Client: What surface of the target does the binder cover?

Consultant: The target is a bacterial glyoxalase, and the antibody Fv covers an aromatic-rich loop, neighbouring strands and a short helical stretch near the C-terminus. Every structure and outcome here is computed, with no binding measurements behind it.

Client: Here is the target: MTEKKRPSKSHVAFEAKNKKQVDAWYKAALKAGAKDNGGPGYRTEYWPGYYAAFVYDPDGHNIEVVWWDYSKVAKKRK

And the starting Fv: VH: EVKLEESGGGLVQPGGSLKLSCAASGFTYSNAFMSWVRQTPDKRLELVAATNDELGAEYYPDSVKGRFTISRDRAKNTLYLQMSSLKSEDTAMYYCTRRDVVKGNLIEYWGQGTLVTVSA VL: DIVMTQSQKFMSTSVGDRVTVTCKASQNVDNSVAWYQQKPGQSPKGLIYSATNRISGVPDRFIGSGSGTDFTLTISNVQSGDLAEYFCQQYDYFPLTFGAGTKLELK

Co-folded model of the target and the binder:
Amino acid sequence: MTEKKRPSKSHVAFEAKNKKQVDAWYKAALKAGAKDNGGPGYRTEYWPGYYAAFVYDPDGHNIEVVWWDYSKVAKKRK
Amino acid sequence: EVKLEESGGGLVQPGGSLKLSCAASGFTYSNAFMSWVRQTPDKRLELVAATNDELGAEYYPDSVKGRFTISRDRAKNTLYLQMSSLKSEDTAMYYCTRRDVVKGNLIEYWGQGTLVTVSA
Amino acid sequence: DIVMTQSQKFMSTSVGDRVTVTCKASQNVDNSVAWYQQKPGQSPKGLIYSATNRISGVPDRFIGSGSGTDFTLTISNVQSGDLAEYFCQQYDYFPLTFGAGTKLELK
């Protein structure tokens, strides 16, 4: 997974290689005691094809893993 | 108070260029989605550019690809649309939009628009 | 591109009535549909997102429903200030696409 920092404070995002990786990460994080902040699913209001899950780490930081479904994000990407 | 203000529209000949600006004020920063949407004289709405800075993503529909570029100046809190190779079909009111997601709730803002007329 | 079809271009109604604006997507867009209101001389304003969720500050008489391909915006207890054009939009796929609009007119 590739780390990508957001400008919002206390928020870290990682990029997953596929949908299963997001799902597996979320399950593992909750099993390890992280606090739920949003289960795996599309967040199309952020961007079509944006599939993500969120937890709070023990310090209360918002941790996110995202997968890009390029079948919904058609033609131009910069 | 949250506000978006567009500027830079005007009359231009086919093949010409314009740079539109969208000044943002009143935001506590954390933007998820910004875009330019145009409304043609027949009232139809069309997305012409979108960006999400936090995601490092941009999108352009085929109708403007290669001709329009969205960009941002964070220091001035301003979104831009650089338009080139303008055609008569590009005549429209251009709106700047911003969509914030706060605790799973969507908040959406539109500016008042800036008119672009492409005419010989 | 996904076509969003609003079959009614104009609708006439009276204050206090209930009106339903329809929108059909050319393919499944799940619940990723928004509704916009545009009053004469103004920019569009978001009303509904995710097919059914009101944006903050939108009166509860504006009710979005549907999923998949068939969507509606229902306005109960129509007020004179609801004279506007209403647009649906899908945001499941790029390009984001809008319906052609439905203009609500009061008698």
């Amino acid at each position: 997974m590739t780390e990508k920092k957001r400008p919002s404070k206390s928020h870290v995002a990682f990029e997953a290689k596929n949908k299963k990786q997001v799902d597996a990460w979320y399950k593992a994080a909750l099993k390890a005691g992280a606090k739920d902040n949003g289960g795996p699913g599309y967040r199309t209001e952020y961007w079509p094809g944006y599939y993500a899950a969120f937890v709070y780490d023990p310090d209360g930081h918002n941790i996110e893993v995202v997968w890009w479904d390029y079948s919904k994000v058609a033609k131009k990407r910069k | 108070e949250v506000k978006l203000e567009e500027s830079g529209g005007g009359l231009v000949q086919p093949g010409g260029s314009l740079k539109l600006s969208c000044a943002a004020s009143g935001f506590t920063y954390s933007n998820a989605f910004m875009s330019w949407v145009r409304q043609t004289p027949d009232k139809r709405l069309e997305l012409v550019a979108a960006t999400n800075d936090e995601l490092g993503a941009e999108y352009y529909p085929d109708s403007v690809k290669g001709r329009f570029t969205i960009s941002r100046d964070r220091a001035k809190n301003t979104l831009y649309l650089q338009m080139s190779s303008l055609k008569s079909e590009d005549t429209a009111m251009y709106y700047c939009t911003r969509r914030d997601v706060v605790k799973g709730n969507l908040i959406e803002y539109w500016g008042q628009g800036t008119l672009v007329t492409v005419s010989a | 591109d996904i076509v969003m079809t609003q079959s009614q271009k104009f609708m006439s109604t009276s204050v206090g009535d209930r009106v339903t604006v329809t929108c059909k997507a050319s393919q499944n867009v799940d619940n990723s549909v928004a509704w916009y209101q545009q009053k004469p001389g103004q920019s569009p304003k978001g009303l509904i997102y995710s097919a059914t969720n009101r944006i903050s500050g939108v009166p509860d008489r504006f009710i979005g429903s549907g999923s998949g391909t068939d969507f509606t915006l229902t306005i109960s207890n129509v007020q004179s200030g609801d004279l506007a054009e209403y647009f649906c939009q899908q945001y499941d796929y790029f390009p984001l696409t809008f319906g052609a609009g439905t203009k609500l007119e009061l008698k």

Consultant: Numbering runs sequentially along each chain, without an antibody scheme. Binder residues carry HC or LC, for heavy or light chain, and all others are the target's. Each round is compared with the parent sequence, the best design so far.

Client: HC N52, in CDR-H2, hydrogen-bonds to the Y46 backbone and touches W47. HC R99, in CDR-H3, lies against E45. Can you tell me whether HC N52S with HC R99H improves or worsens binding?

Consultant: It is predicted to worsen it greatly, and no reliable pose emerges. Both replacements are shorter and may fall short of their partners, but their effects can't be separated.

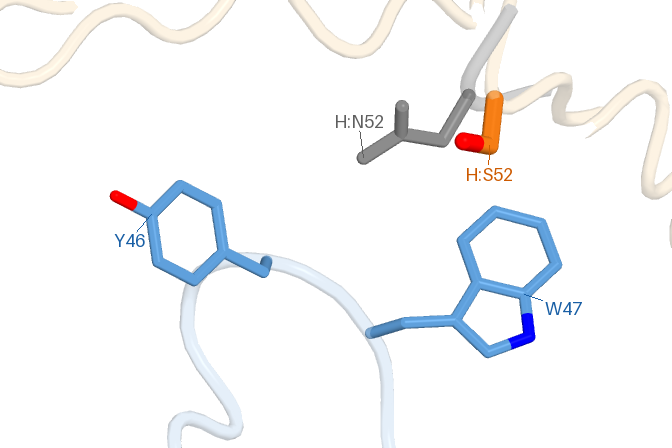
HC N52S on the parent pose near Y46 and W47, with the old side chain gray, the new one orange and target residues blue. Here and below, any dashes link polar atoms that lie close in one sampled model; the discussion ignores those that don't recur across predictions.

Client: HC A57, in CDR-H2, touches W47. Is HC A57R likely to be harmful to binding?

Consultant: No, likely beneficial in the predictions, and it enters the parent sequence. Arginine keeps W47 and also reaches W68. Its long chain and flat, charged tip probably suit those aromatic rings.

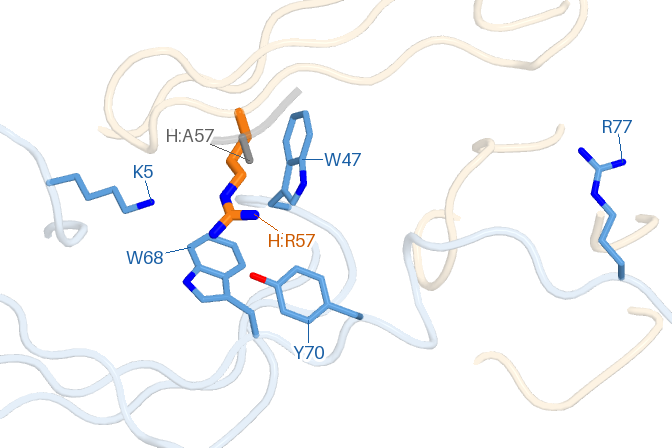
HC A57R with W47, W68 and Y70.

Client: LC F94, in CDR-L3, contacts W47, P48 and V73, and its backbone hydrogen-bonds to that of K72. Suppose someone swapped in LC F94L. Would that be an upgrade?

Consultant: No, more of a wash as modelled, so the parent stays. Leucine keeps those contacts and adds a backbone bond to A74. Meanwhile HC V101 loses Y46 and LC S32 loses its bond to T44, perhaps cancelling the gain.

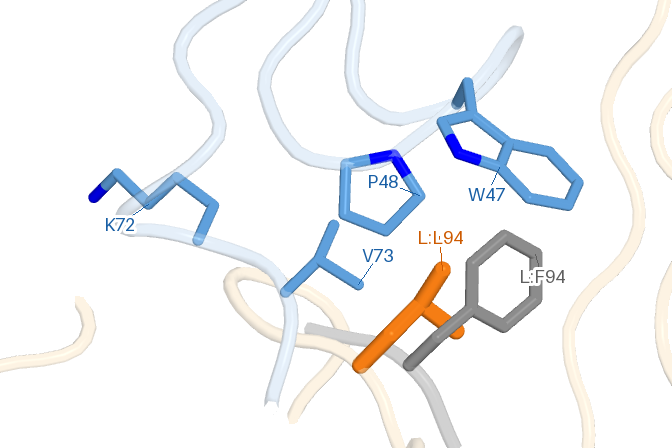
LC F94L with W47, P48, K72 and V73.

Client: HC L106, in CDR-H3, rests against E45. Would the HC L106I variant hurt the binder's grip?

Consultant: Yes, it is expected to weaken binding, and is dropped. Isoleucine touches E45 and Y46, but the pose shifts: HC R99 gains a hydrogen bond to the E45 backbone while LC D92 loses its packing against K72. In this parent, the rearrangement may cost more than it brings.

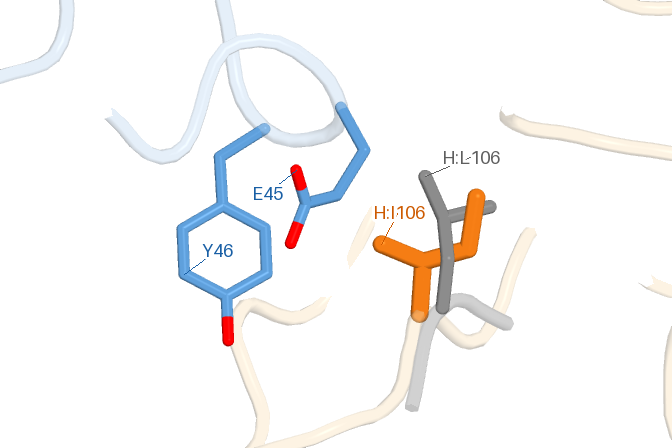
HC L106I near E45 and Y46, with the old binder laid onto the new pose.

Client: HC T51 grazes W47, HC R57 contacts W47 and W68, and LC Y91 lies against T44 and E45. I'd welcome your opinion on whether HC T51I, HC R57N and LC Y91D together push affinity up or down.

Consultant: Far down, by prediction, with no dependable pose. Aspartate could repel E45, and asparagine may not reach W68, though no single change can be blamed.

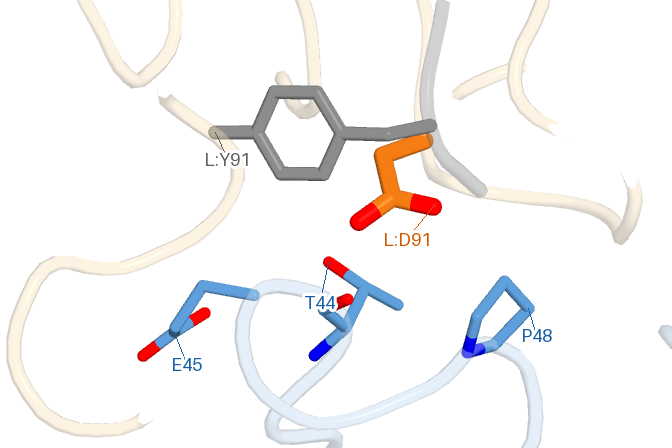
LC Y91D on the parent pose near T44, E45 and P48.

Client: HC V101, in CDR-H3, touches E45 and Y46, and LC F94 sits against W47, P48 and V73. Does HC V101K with LC F94Y improve or worsen binding?

Consultant: The prediction is much worse, and the placement is uncertain. Lysine near E45 sounds attractive, but both changes add polar groups at hydrophobic side chains' contact points, which may be costly.

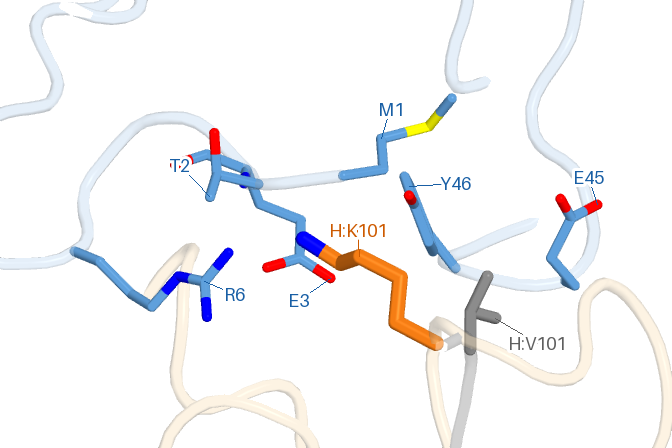
HC V101K on the parent pose near E45, Y46 and the target's N-terminal residues.

Client: HC F33, in CDR-H1, contacts W47, which HC E58 only brushes. Is HC F33L with HC E58W likely to be harmful?

Consultant: No, a benefit is predicted, and both join the parent sequence. Leucine touches Y46 as well as W47, so it may fit this loop better. Tryptophan only skims W47 and R77, and HC K65 comes near the like-charged K75. Neither change can claim the credit alone.

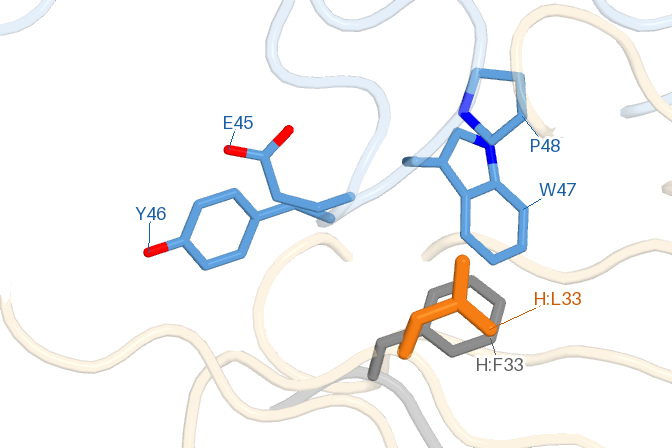
HC F33L with E45, Y46, W47 and P48.

Client: HC N31 now leans on Y46, and LC F94 still meets W47, P48 and V73. Would HC N31K with LC F94V be an upgrade?

Consultant: No, a large predicted downgrade, without a trustworthy pose. Valine may be too short for that hydrophobic patch, or lysine may sit poorly beside Y46.

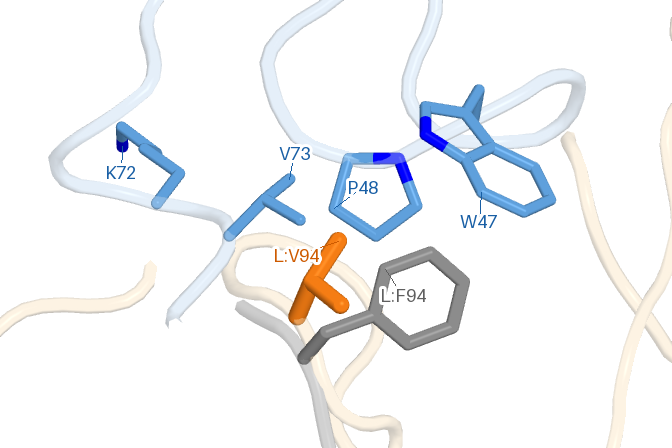
LC F94V on the parent pose near W47, P48, K72 and V73.

Client: HC R57 now touches W47, W68 and the like-charged K76, and hydrogen-bonds to Y70. HC W58 skims W47 and R77, and LC S32 bonds to T44. Would HC R57A, HC W58T and LC S32N together hurt the grip?

Consultant: Yes, modelled binding weakens sharply. Alanine keeps only W47, threonine loses R77, and LC D92 stops packing against K72, although asparagine preserves the T44 bond. Losing arginine's reach probably contributes, given its earlier benefit on its own.

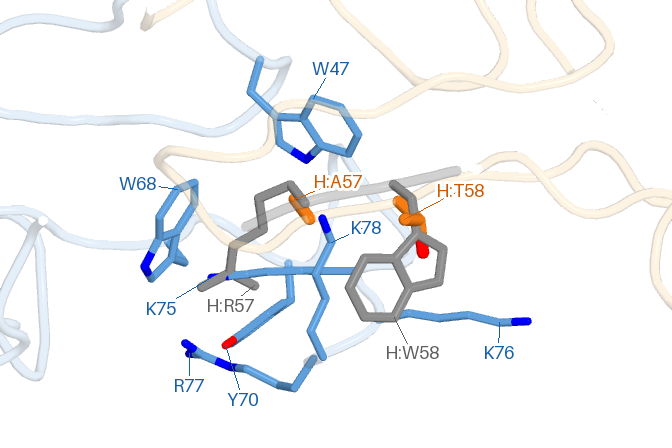
HC R57A and HC W58T with W47, W68, Y70, K76 and R77.

Client: HC A50 touches W47, and HC V101 touches E45 and Y46. Do HC A50L and HC V101I push affinity up or down?

Consultant: Steeply down in the predictions. Both keep their partners, while HC N31 loses Y46. The contacts explain little, though extra bulk may crowd the target loop.

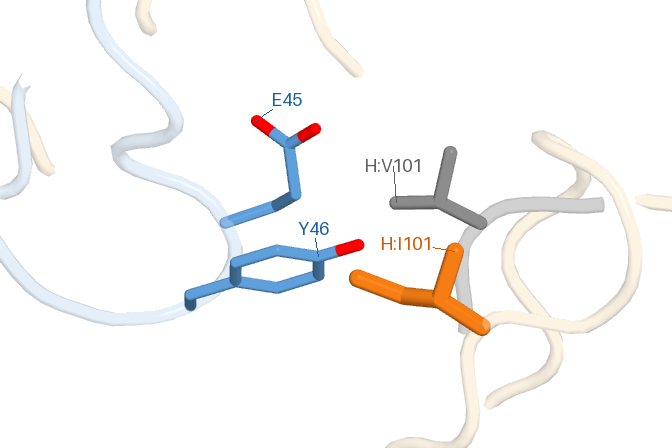
HC V101I with E45 and Y46.

Client: HC E54 grazes R6, HC D100 has no consistent contact, and LC F94 holds W47, P48, V73 and the K72 backbone. Does combining HC E54D, HC D100F and LC F94L improve or worsen binding?

Consultant: It improves predicted binding, and all three enter the parent sequence. Leucine again adds the A74 backbone bond, and HC K65 no longer sits near K75. Neither new HC residue touches the target steadily. Since LC F94L alone looks neutral in an earlier parent, the source of the gain is unclear.

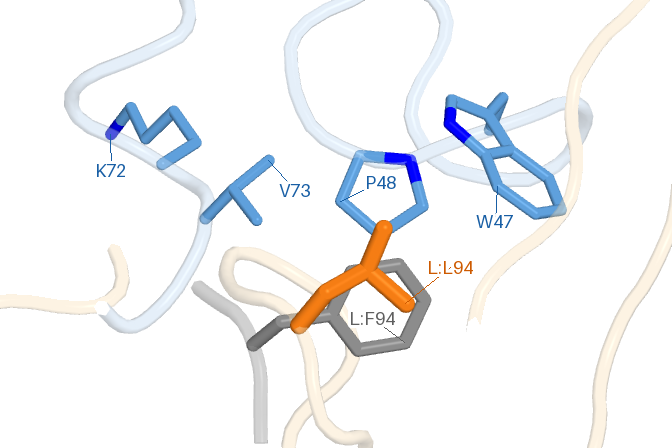
LC F94L with W47, P48, K72 and V73.

Client: HC L106 now only brushes E45, and HC I107 has no stable contact. Is HC L106I with HC I107V likely to be harmful?

Consultant: No, likely neutral as computed, and the parent stands. Isoleucine sits more fully against E45, and valine stays off the target. The earlier penalty for HC L106I doesn't recur, so it may depend on the surrounding sequence.

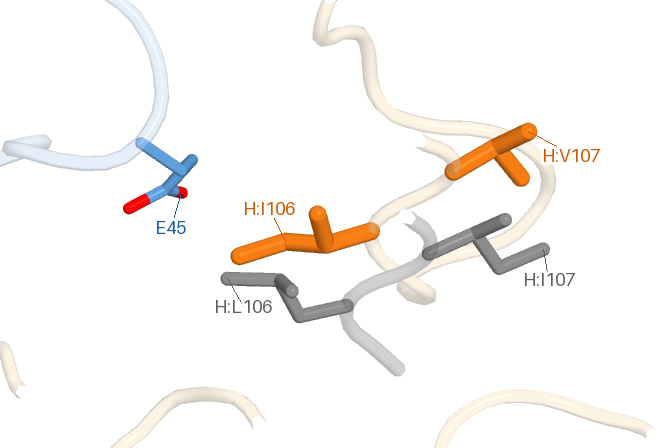
HC L106I and HC I107V with E45.

Client: HC N52 bonds to the Y46 backbone and touches W47, while HC D53 and LC I55 make no lasting contact. Would HC N52R, HC D53E and LC I55A be an upgrade?

Consultant: No, a major predicted downgrade. Arginine keeps W47 but loses the hydrogen bond. The pose moves, with HC N31 leaving Y46 and HC L106 settling against E45. The lost bond is a plausible cause, though it isn't isolated.

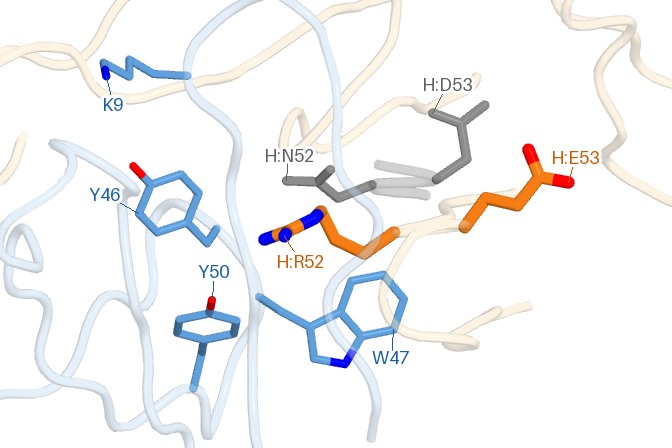
HC N52R and HC D53E with K9, Y46, W47 and Y50.

Client: Would HC D53E alone, at that non-contacting CDR-H2 position, hurt the grip?

Consultant: No, predicted binding holds steady, and the parent is kept. Glutamate doesn't engage the target either, though HC L55 picks up Y46. That suggests the previous round's loss comes from its other changes.

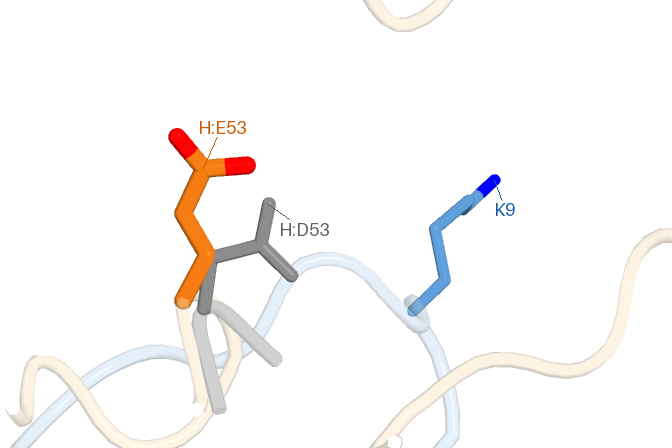
HC D53E with K9.

Client: HC L106 skims E45, and LC T52, in CDR-L2, has no regular contact. Do HC L106I and LC T52S push affinity up or down?

Consultant: Neither direction, the predictions suggest, so neither is adopted. Isoleucine again lies against E45, apparently to little effect, and serine stays out of contact.

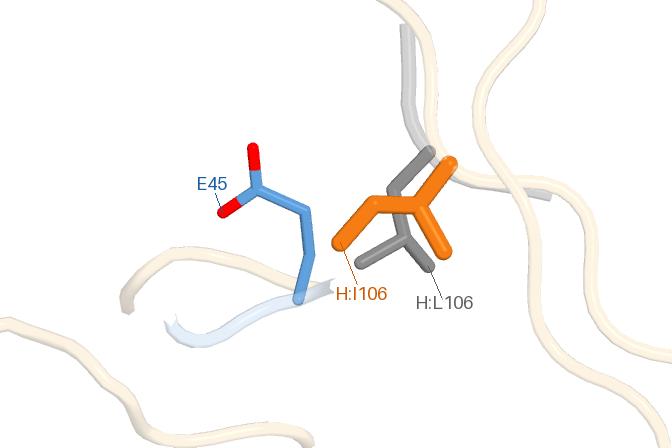
HC L106I with E45.

Client: LC D92 forms a salt bridge with K72. LC L94 contacts W47, P48 and V73, with backbone bonds to K72 and A74, and HC D53 stays off the target. Do HC D53P, LC D92M and LC L94A improve or worsen binding?

Consultant: They worsen it greatly, as modelled. Methionine touches Y42 and K72 but can't form the salt bridge. Alanine loses W47 and the A74 bond, and both HC N31 and HC L33 lose Y46. Those losses probably add up, and proline could distort CDR-H2 without touching the target.

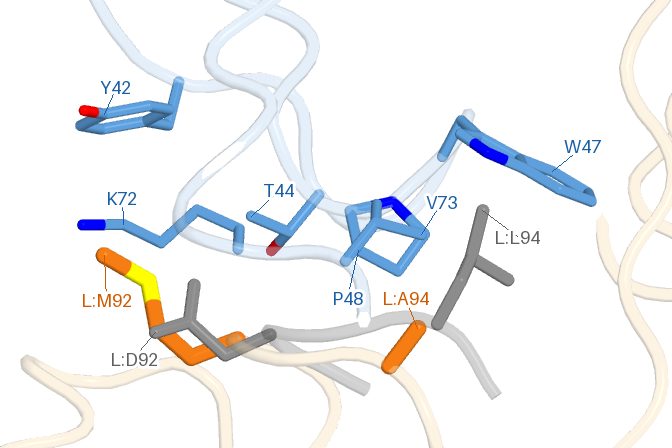
LC L94A and LC D92M with Y42, W47, P48, K72 and V73.

Client: HC D53 has no steady partner. Is HC D53Y likely to be harmful?

Consultant: No, it is predicted to be neutral, leaving the parent unchanged. Tyrosine finds no partner either, and HC L55 gains Y46 as HC L33 loses it. The position seems to tolerate bulk without profiting from it.

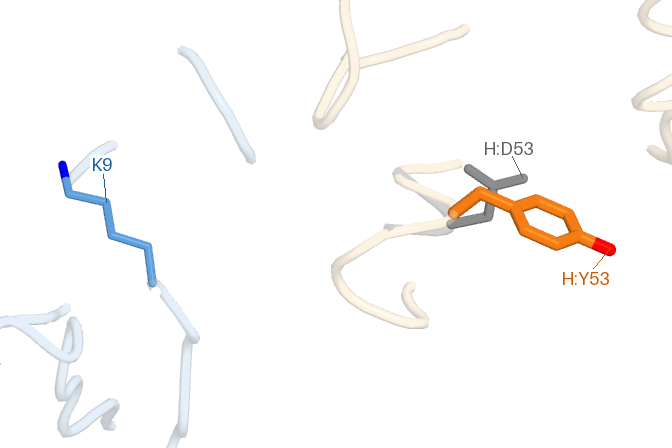
HC D53Y with K9.

Client: LC Y93 lies against K72, HC L106 brushes E45, and HC D53 is out of contact. Would HC D53N, HC L106M and LC Y93R be an upgrade?

Consultant: No, a severe predicted downgrade, with a shifted pose. Methionine meets E45 and asparagine has no steady contact. Arginine still touches K72 but puts a positive charge beside it, so repulsion is a reasonable, unproven explanation.

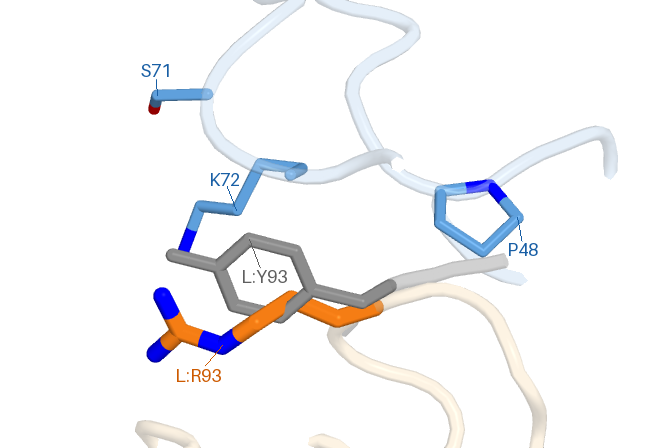
LC Y93R with P48, S71 and K72.

Client: Which design comes out best overall?

Consultant: The parent sequence from round eleven, carrying HC F33L, HC E54D, HC A57R, HC E58W, HC D100F and LC F94L. It is predicted to bind far better than the start, with a confidently modelled interface.

Its sequence is: VH: EVKLEESGGGLVQPGGSLKLSCAASGFTYSNALMSWVRQTPDKRLELVAATNDDLGRWYYPDSVKGRFTISRDRAKNTLYLQMSSLKSEDTAMYYCTRRFVVKGNLIEYWGQGTLVTVSA VL: DIVMTQSQKFMSTSVGDRVTVTCKASQNVDNSVAWYQQKPGQSPKGLIYSATNRISGVPDRFIGSGSGTDFTLTISNVQSGDLAEYFCQQYDYLPLTFGAGTKLELK

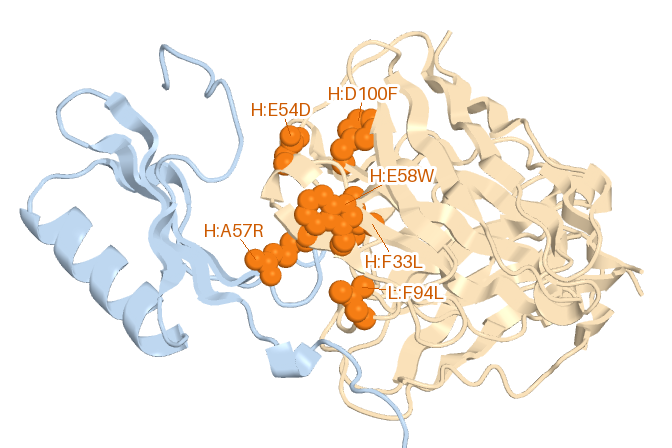
The whole final complex, with the target pale blue, the binder pale orange and side chains that differ from the start as orange spheres.

Client: So what does this target want from a binder?

Consultant: The predictions favor close packing around Y46 and W47, with leucine at HC 33, small HC A50, aromatic HC Y59, compact HC V101, and HC N52 bonding to the Y46 backbone. The clearest single gain is arginine at HC 57, which reaches W68 and, in the final model, bonds to Y70. Alongside, HC R99 and LC Y91 cover E45, and LC S32 bonds to T44. K72 is met by acidic LC D92 and aromatic LC Y93, while LC 94 suits leucine or phenylalanine against W47, P48 and V73.

The predictions disfavor shortening HC 57 or LC 94, enlarging HC 50 and HC 101, replacing HC N52, and placing an acid at LC 91 or a positive charge at LC 93. Those warnings come from combined changes, so each is tentative. HC 53 accepts glutamate or tyrosine, and HC 106 accepts isoleucine in some backgrounds, but neither position shows a predicted gain.